A methionine on the face of a helix, with a glutamate and an aspartate close by, marks the site where this nanobody sits on its target, an ETS domain-containing protein from Protostomia.

Target sequence: GSGPIQLWQFLLELLMDATCQNFICWTGDGWEFKLTDPDEVAKKWGARKNKPKMNYEKLSRGLRYYYDKNIIHKTSGKRYVYRFVCDMEGLLGGCTPGRLFQIYGLTPQSDKEGGEM

Starting nanobody: QVQLVESGGGLVQAGGSLRLSCAASGRTSSVLAMGWFRQAQGKEREFVATIILFNGRTYYTNSVKGRFTISRDDATNTVYLQMNSLKPEDTAIYYCAAAKNLGGGANYNVASYDYWGQGTQVTVSS

Backbone model:
């Protein structure tokens, strides 16, 4: 059986779930993702770990742990935007982001703030 | 769109073992999770075990941890439940289930599963 779920694994499970796109989604730029509703993500993480006082402040500290481990990096200059920087293709059996989105019916949501037009 | 066929149920003495199989067919490529639920006479259907297909992570209800193992054969789209050290309390109809989505990680919730098999009876005698 699997060991205790880690935050990065939980976020990936949510990202693969088309019903979760209202609060966490891929942006379409490689393995970049956005917590579009960070409080909802933190609530679901708290429920998974049986930690009802979980909030985004605590969750974001968990994400900062990953920076030195090269699992997840923060996208500079964009609020709530992160990127998997580990070997996602190896983890997902050679699947590219576009192929993954097609298989699971995921609709990336670009986070280009200055990308009006 | 997804059809699930269970097999492997039967009668076994307490302390014995059974292996259940669930063969999936149809539009299986987008299935996120497959799992096993069970329903004892007079009770509601309850979660037993699930496997997340893209990463292989497994989850179990507490009463079966260490005794039951869920596994998957990717080549045949078949999920197994190895049940060891069976107890009379494990007596139930066992259902295979599959989900396209789990509502934010609700892998233990019956309502999150979209497709169901017909069930296979497991009876554990004392």
């Amino acid at each position: 059986g699997s060991g205790p779920i880690q935050l990065w694994q939980f976020l990936l499970e949510l990202l693969m779930d088309a019903t979760c796109q209202n609060f966490i989604c891929w942006t379409g730029d490689g393995w970049e993702f956005k917590l579009t509703d960070p409080d909802e993500v933190a609530k679901k993480w708290g429920a998974r770990k049986n930690k009802p006082k979980m909030n985004y402040e605590k969750l974001s500290r968990g994400l900062r742990y990953y920076y030195d481990k090269n699992i997840i990096h923060k996208t500079s200059g964009k609020r709530y935007v992160y990127r998997f920087v580990c070997d996602m293709e190896g983890l997902l059996g050679g699947c590219t982001p576009g192929r993954l989105f097609q298989i699971y019916g995921l609709t990336p949501q670009s986070d280009k703030e200055g990308g009006e037009m | 769109q997804v059809q699930l066929v269970e097999s492997g149920g039967g009668l076994v003495q307490a302390g014995g073992s059974l292996r259940l199989s669930c063969a999936a067919s149809g539009r299986t490529s987008s299935v996120l999770a497959m799992g096993w639920f069970r329903q004892a006479q007079g009770k509601e259907r309850e979660f037993v075990a699930t496997i997340i297909l893209f990463n292989g992570r497994t989850y179990y209800t507490n009463s079966v941890k260490g005794r039951f193992t869920i596994s998957r054969d990717d080549a045949t789209n078949t999920v197994y439940l190895q049940m060891n050290s069976l107890k009379p309390e494990d007596t139930a109809i066992y259902y295979c289930a599959a989900a396209k989505n789990l509502g934010g990680g609700a892998n233990y919730n019956v309502a999150s599963y979209d497709y169901w098999g017909q069930g296979t009876q497991v009876t554990v005698s004392s």

The structures and the effects on binding are a prediction model's presumably sensible guesses, and none has been measured. Numbering is sequential along each chain and follows no antibody scheme.

At the start, the binder's CDR2 lays F54 against that methionine, M16, and R57 along the target's N-terminal loop, while the CDR3 backbone hydrogen bonds to target D17.

The first variant carries S29E in CDR1 and N101K in CDR3. S29 only grazes target I103, while N101 rests on target T19 and hydrogen bonds to the backbone of A18. Predicted binding is stronger, and this becomes the working design. E29 brushes target I103 and Y104, and K101 keeps T19 but loses the hydrogen bond. These contacts do not explain the gain.

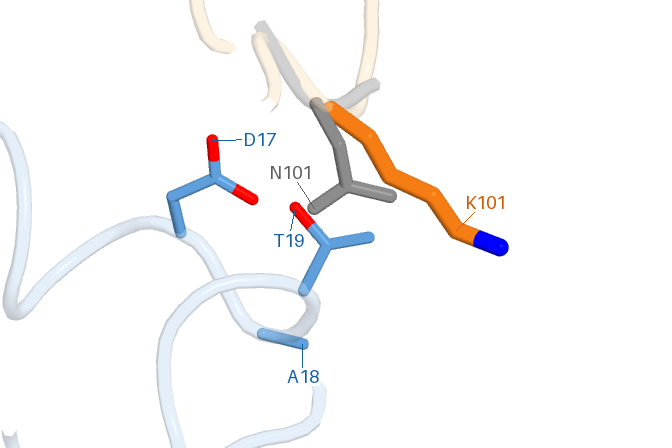
N101K is shown with the old side chain in gray, the new one in orange, and target D17, A18 and T19 in blue. The close-ups each come from a single predicted structure, whose polar contacts are dashed; the text goes by what most predictions agree on, which may be fewer bonds.

Next come L32N in CDR1 and Y59K in CDR2. L32 lies against target M16, D17 and Y104, and Y59 hydrogen bonds to target E13. Computed binding goes down sharply, and the nanobody can no longer be placed reliably. Asparagine probably suits the greasy M16 and Y104 poorly, though losing the tyrosine may also matter.

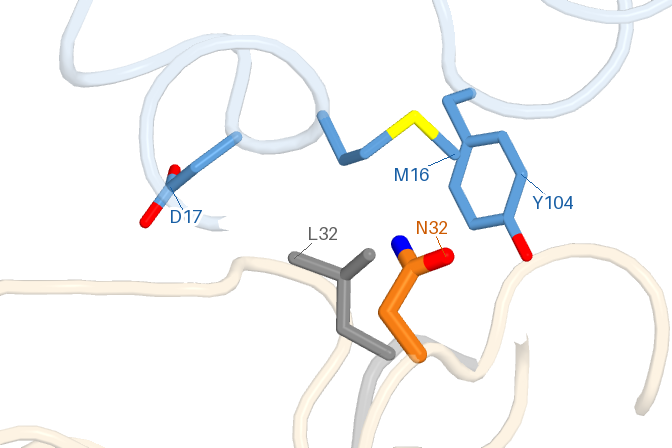
L32N is overlaid on the earlier pose beside target M16, D17 and Y104.

L32Y puts a ring against the same three target residues, and Y108A trims a CDR3 residue with no lasting target contact. Predicted binding is much weaker, so neither is kept. With no dependable pose, I can only suggest that tyrosine is too bulky for the leucine's space, or that alanine unsettles CDR3.

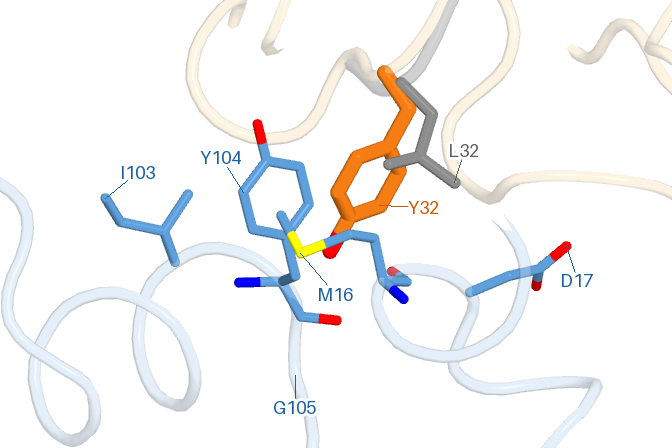
L32Y is overlaid on the earlier pose among target M16, D17, I103, Y104 and G105.

K101T and G103S both fall in CDR3, where K101 leans on target T19 and the G103 backbone hydrogen bonds to target D17 and T19. Predicted binding is reduced, and the working design stands. T101 still touches T19, but S103 bonds only to D17. Glycine may allow a backbone shape that reaches both partners, although the loss of the lysine could contribute.

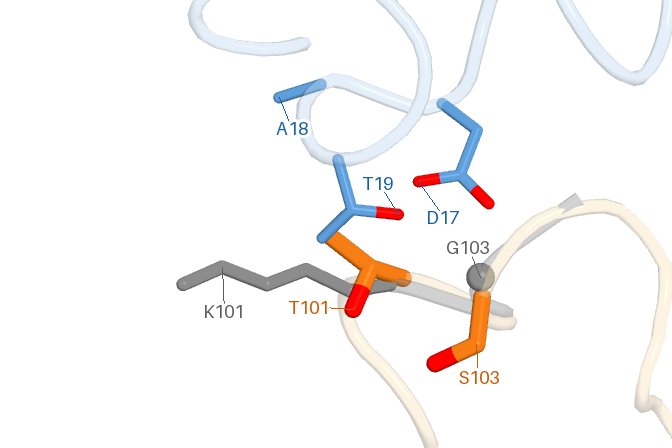
G103S and K101T appear with target D17, A18 and T19.

Another variant pairs R57Y with G103F, at that same hydrogen-bonding glycine. R57 runs along target S2, I5 and Q9, and hydrogen bonds to Q9 and the backbone of G3. Computed binding falls a long way, leaving no trustworthy pose. Tyrosine is unlikely to reproduce arginine's spread of hydrogen-bond donors, and phenylalanine may crowd the CDR3 turn.

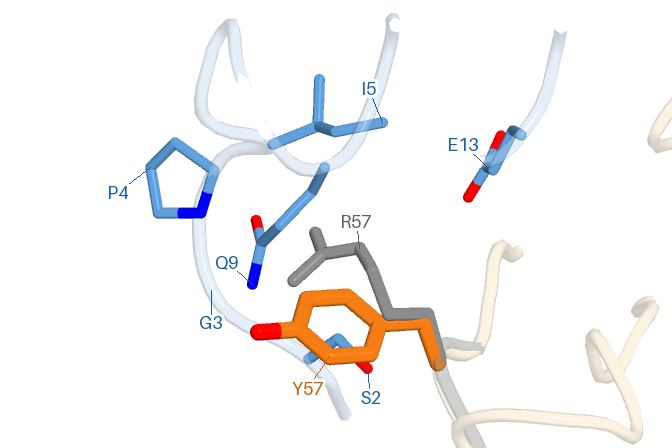
R57Y is set on the earlier pose with target S2, G3, P4, I5, Q9 and E13.

R57E reverses that arginine's charge, and T58P changes its neighbor, which hydrogen bonds to target S2, partly through its own backbone. The result is far weaker predicted binding and an uncertain placement. Glutamate would bring negative charge near target E13, and proline has no backbone NH to donate, so either could undo the pairing with the target's N-terminal loop.

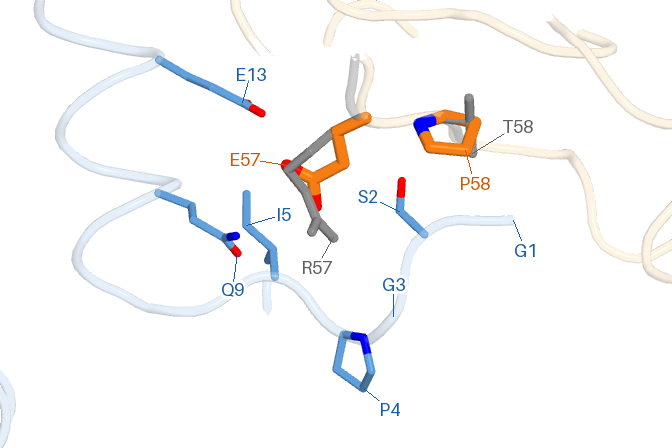
R57E and T58P are set on the earlier pose with target G1 through I5, Q9 and E13.

N55R alters a CDR2 residue that just reaches target E13, and K101H replaces the lysine lying on target T19. Predicted binding is greatly reduced, and no clear pose emerges. An arginine near a glutamate looks attractive on paper, and the contacts do not reveal which mutation does the damage.

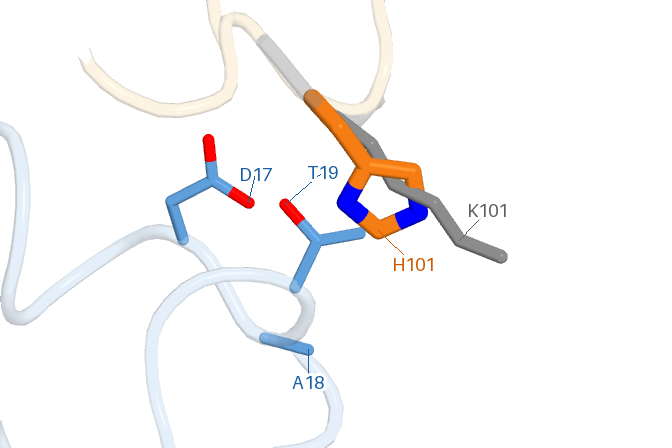
K101H appears beside target D17, A18 and T19.

S30Q lengthens a CDR1 serine in light contact with target I103 and Y104, while Y108F removes a hydroxyl from a residue with no regular target partner. Computed binding drops steeply, and the nanobody's position becomes uncertain. Perhaps there is room for only a small side chain at position 30, but the mutations are not tested separately.

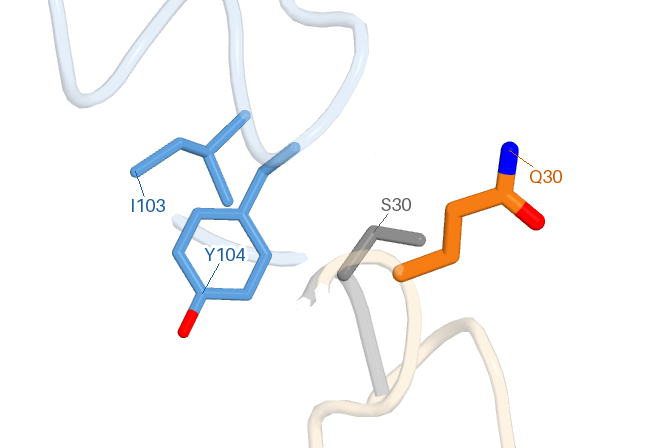
S30Q is overlaid on the earlier pose next to target I103 and Y104.

G105N and N107G in effect swap two CDR3 residues. The G105 backbone hydrogen bonds to target R48, and N107 has no persistent contact. Computed binding goes up, and both mutations join the working design. N105 keeps the bond to R48, and G107 stays off the target. Elsewhere, binder G104 gains a backbone hydrogen bond to R48, and binder S30 settles against target Y104. Moving the flexible glycine plausibly lets the loop seat itself better.

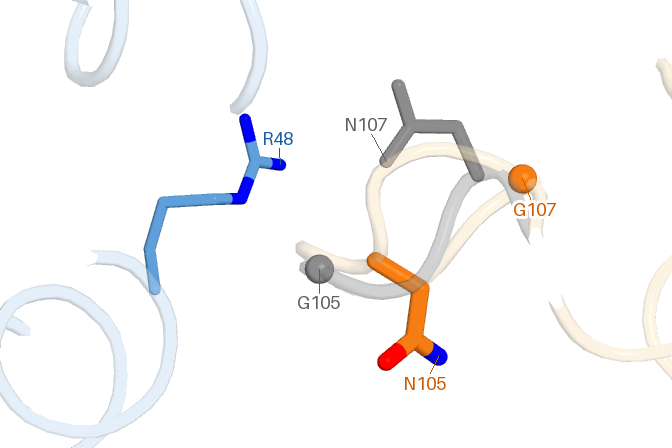
G105N and N107G are shown with target R48.

E29S restores the original serine, and A106L enlarges a CDR3 alanine that sits against target R48. In the current working design, E29 touches target I103 and forms a salt bridge with target R99. Predicted binding is much weaker, with no reliable pose. Losing the salt bridge may cost something, but the starting design docks with serine here, so I suspect crowding by the leucine more.

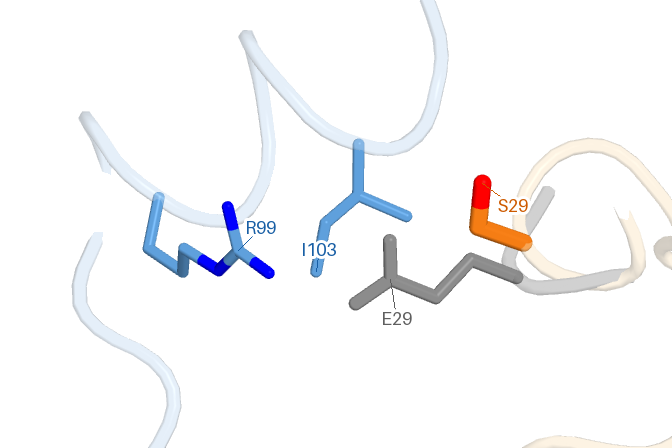
E29S is placed on the earlier pose near target R99 and I103.

L32F changes the leucine that meets target M16, D17 and Y104, and G104E changes the binder glycine whose backbone bonds to target R48. Computed binding goes far down, and the complex is poorly defined. The ring may be too large despite being hydrophobic, and the glutamate may strain the loop or be repelled by target D17.

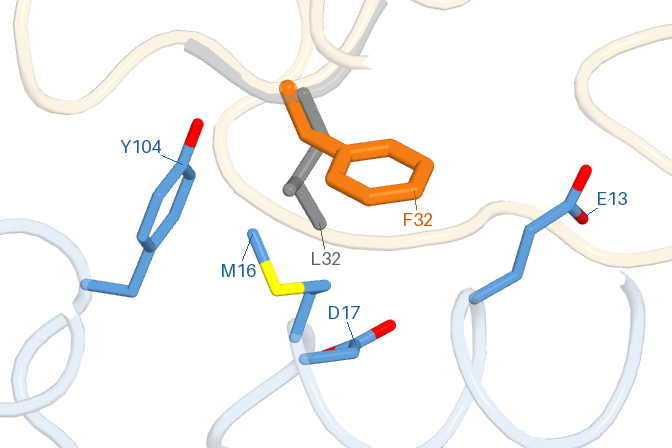
L32F is placed on the earlier pose with target E13, M16, D17 and Y104.

L32E puts a charge in the same leucine's place, together with L102F in CDR3, where the backbone hydrogen bonds to target D17. Predicted binding is severely reduced, and no convincing placement remains. A carboxylate pressed against target M16 and the acidic D17 is a likely cause, with the part played by L102F unknown.

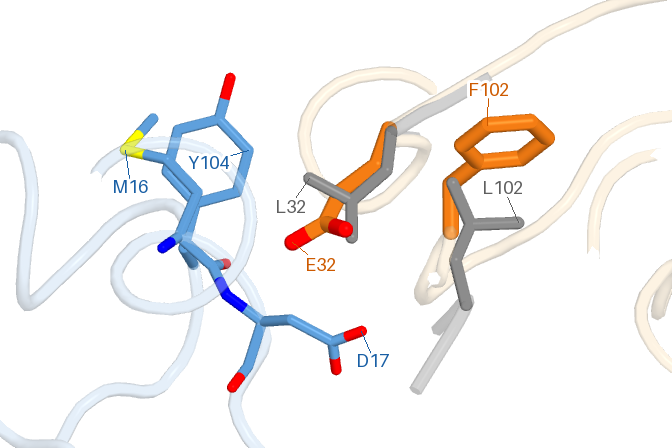
L32E and L102F are overlaid on the earlier pose by target M16, D17 and Y104.

F54S removes the ring nestled among target L12, E13, M16 and L92, and N105I changes a residue whose backbone bonds to target R48. This variant has far weaker predicted binding and no settled pose. Serine would leave a largely hydrophobic patch uncovered, and the branched isoleucine may resist a backbone shape that glycine and asparagine both adopt easily.

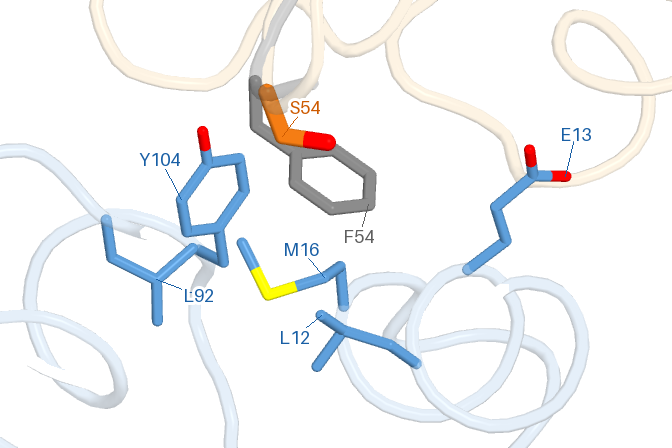
F54S is set on the earlier pose amid target L12, E13, M16, L92 and Y104.

L32I shifts a methyl branch in the side chain facing target M16, D17 and Y104, and N105S shortens the residue bonded to target R48. Computed binding goes down heavily, and the pose is again in doubt. That is a lot for such mild changes. Leucine's exact shape may matter, which would fit every variant at position 32, though each also carries a second mutation.

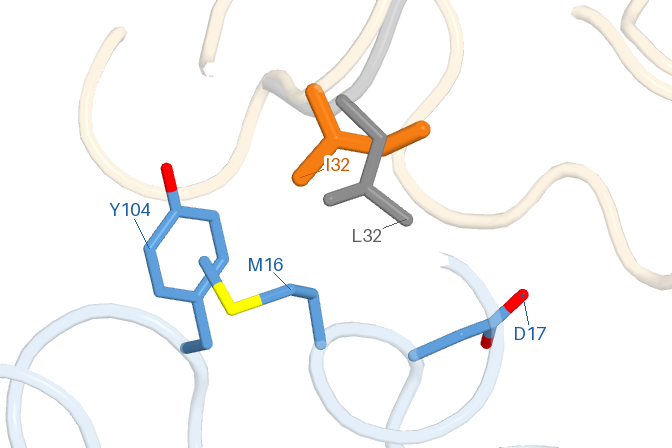
L32I is set on the earlier pose against target M16, D17 and Y104.

Y108R and S112D put opposite charges at two CDR3 positions, neither in regular contact with the target. Predicted binding is improved, and both are carried forward. The new residues do not engage the target either, and the salt bridge from binder E29 to target R99 disappears. The contacts offer no explanation, though an effect on the loop's own conformation is possible.

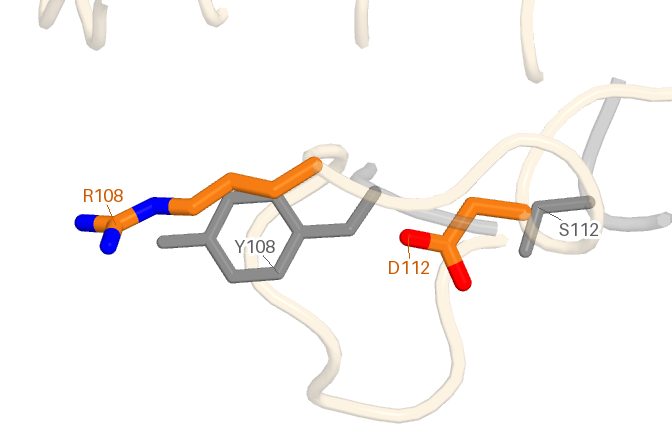
Y108R and S112D are shown with no target residue near enough to draw.

This working design is the best of the run. It carries S29E, N101K, G105N, N107G, Y108R and S112D, its interface is modelled with confidence, and its predicted binding is far stronger than at the start.

Final nanobody: QVQLVESGGGLVQAGGSLRLSCAASGRTESVLAMGWFRQAQGKEREFVATIILFNGRTYYTNSVKGRFTISRDDATNTVYLQMNSLKPEDTAIYYCAAAKKLGGNAGRNVADYDYWGQGTQVTVSS

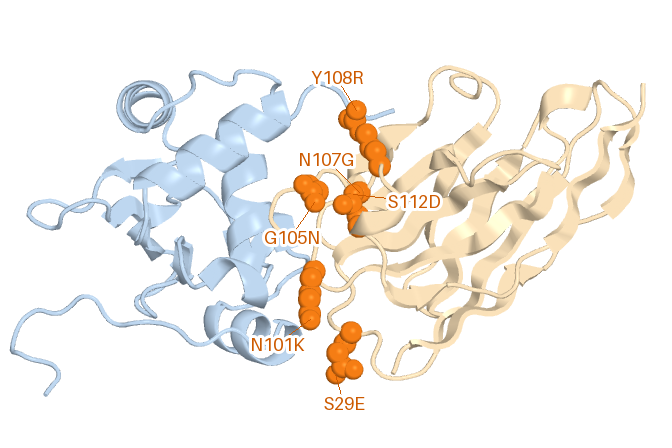
The whole final complex has the target in pale blue and the binder in pale orange, with side chains that differ from the start as orange spheres.

For this target, the predictions favor a hydrophobic center around target M16: leucine at binder position 32, which also meets target D17 and Y104, and phenylalanine at 54, which also covers target L12, E13 and L92. On one side, they favor arginine at 57 and a backbone free to hydrogen bond at 58, holding the target's N-terminal loop, with framework Y60 resting on target G1. On the other, binder K101 lies on target T19, and CDR3 works mainly through its backbone, with L102 and G103 bonding to target D17 and G103 also to target K44. Small residues appear to suit the close approaches, namely binder S30 against target Y104, binder A106 against target R48, and the binder's glycines at 103 and 104.

The predictions argue against replacing binder L32, F54 or R57, putting proline at 58, or adding bulk at those small residues, although mutations always come in pairs here and no single one is proven responsible. The gains in computed binding come with the center left intact and the changes made around it, at the rim of the interface and in CDR3 side chains that touch the target little or not at all.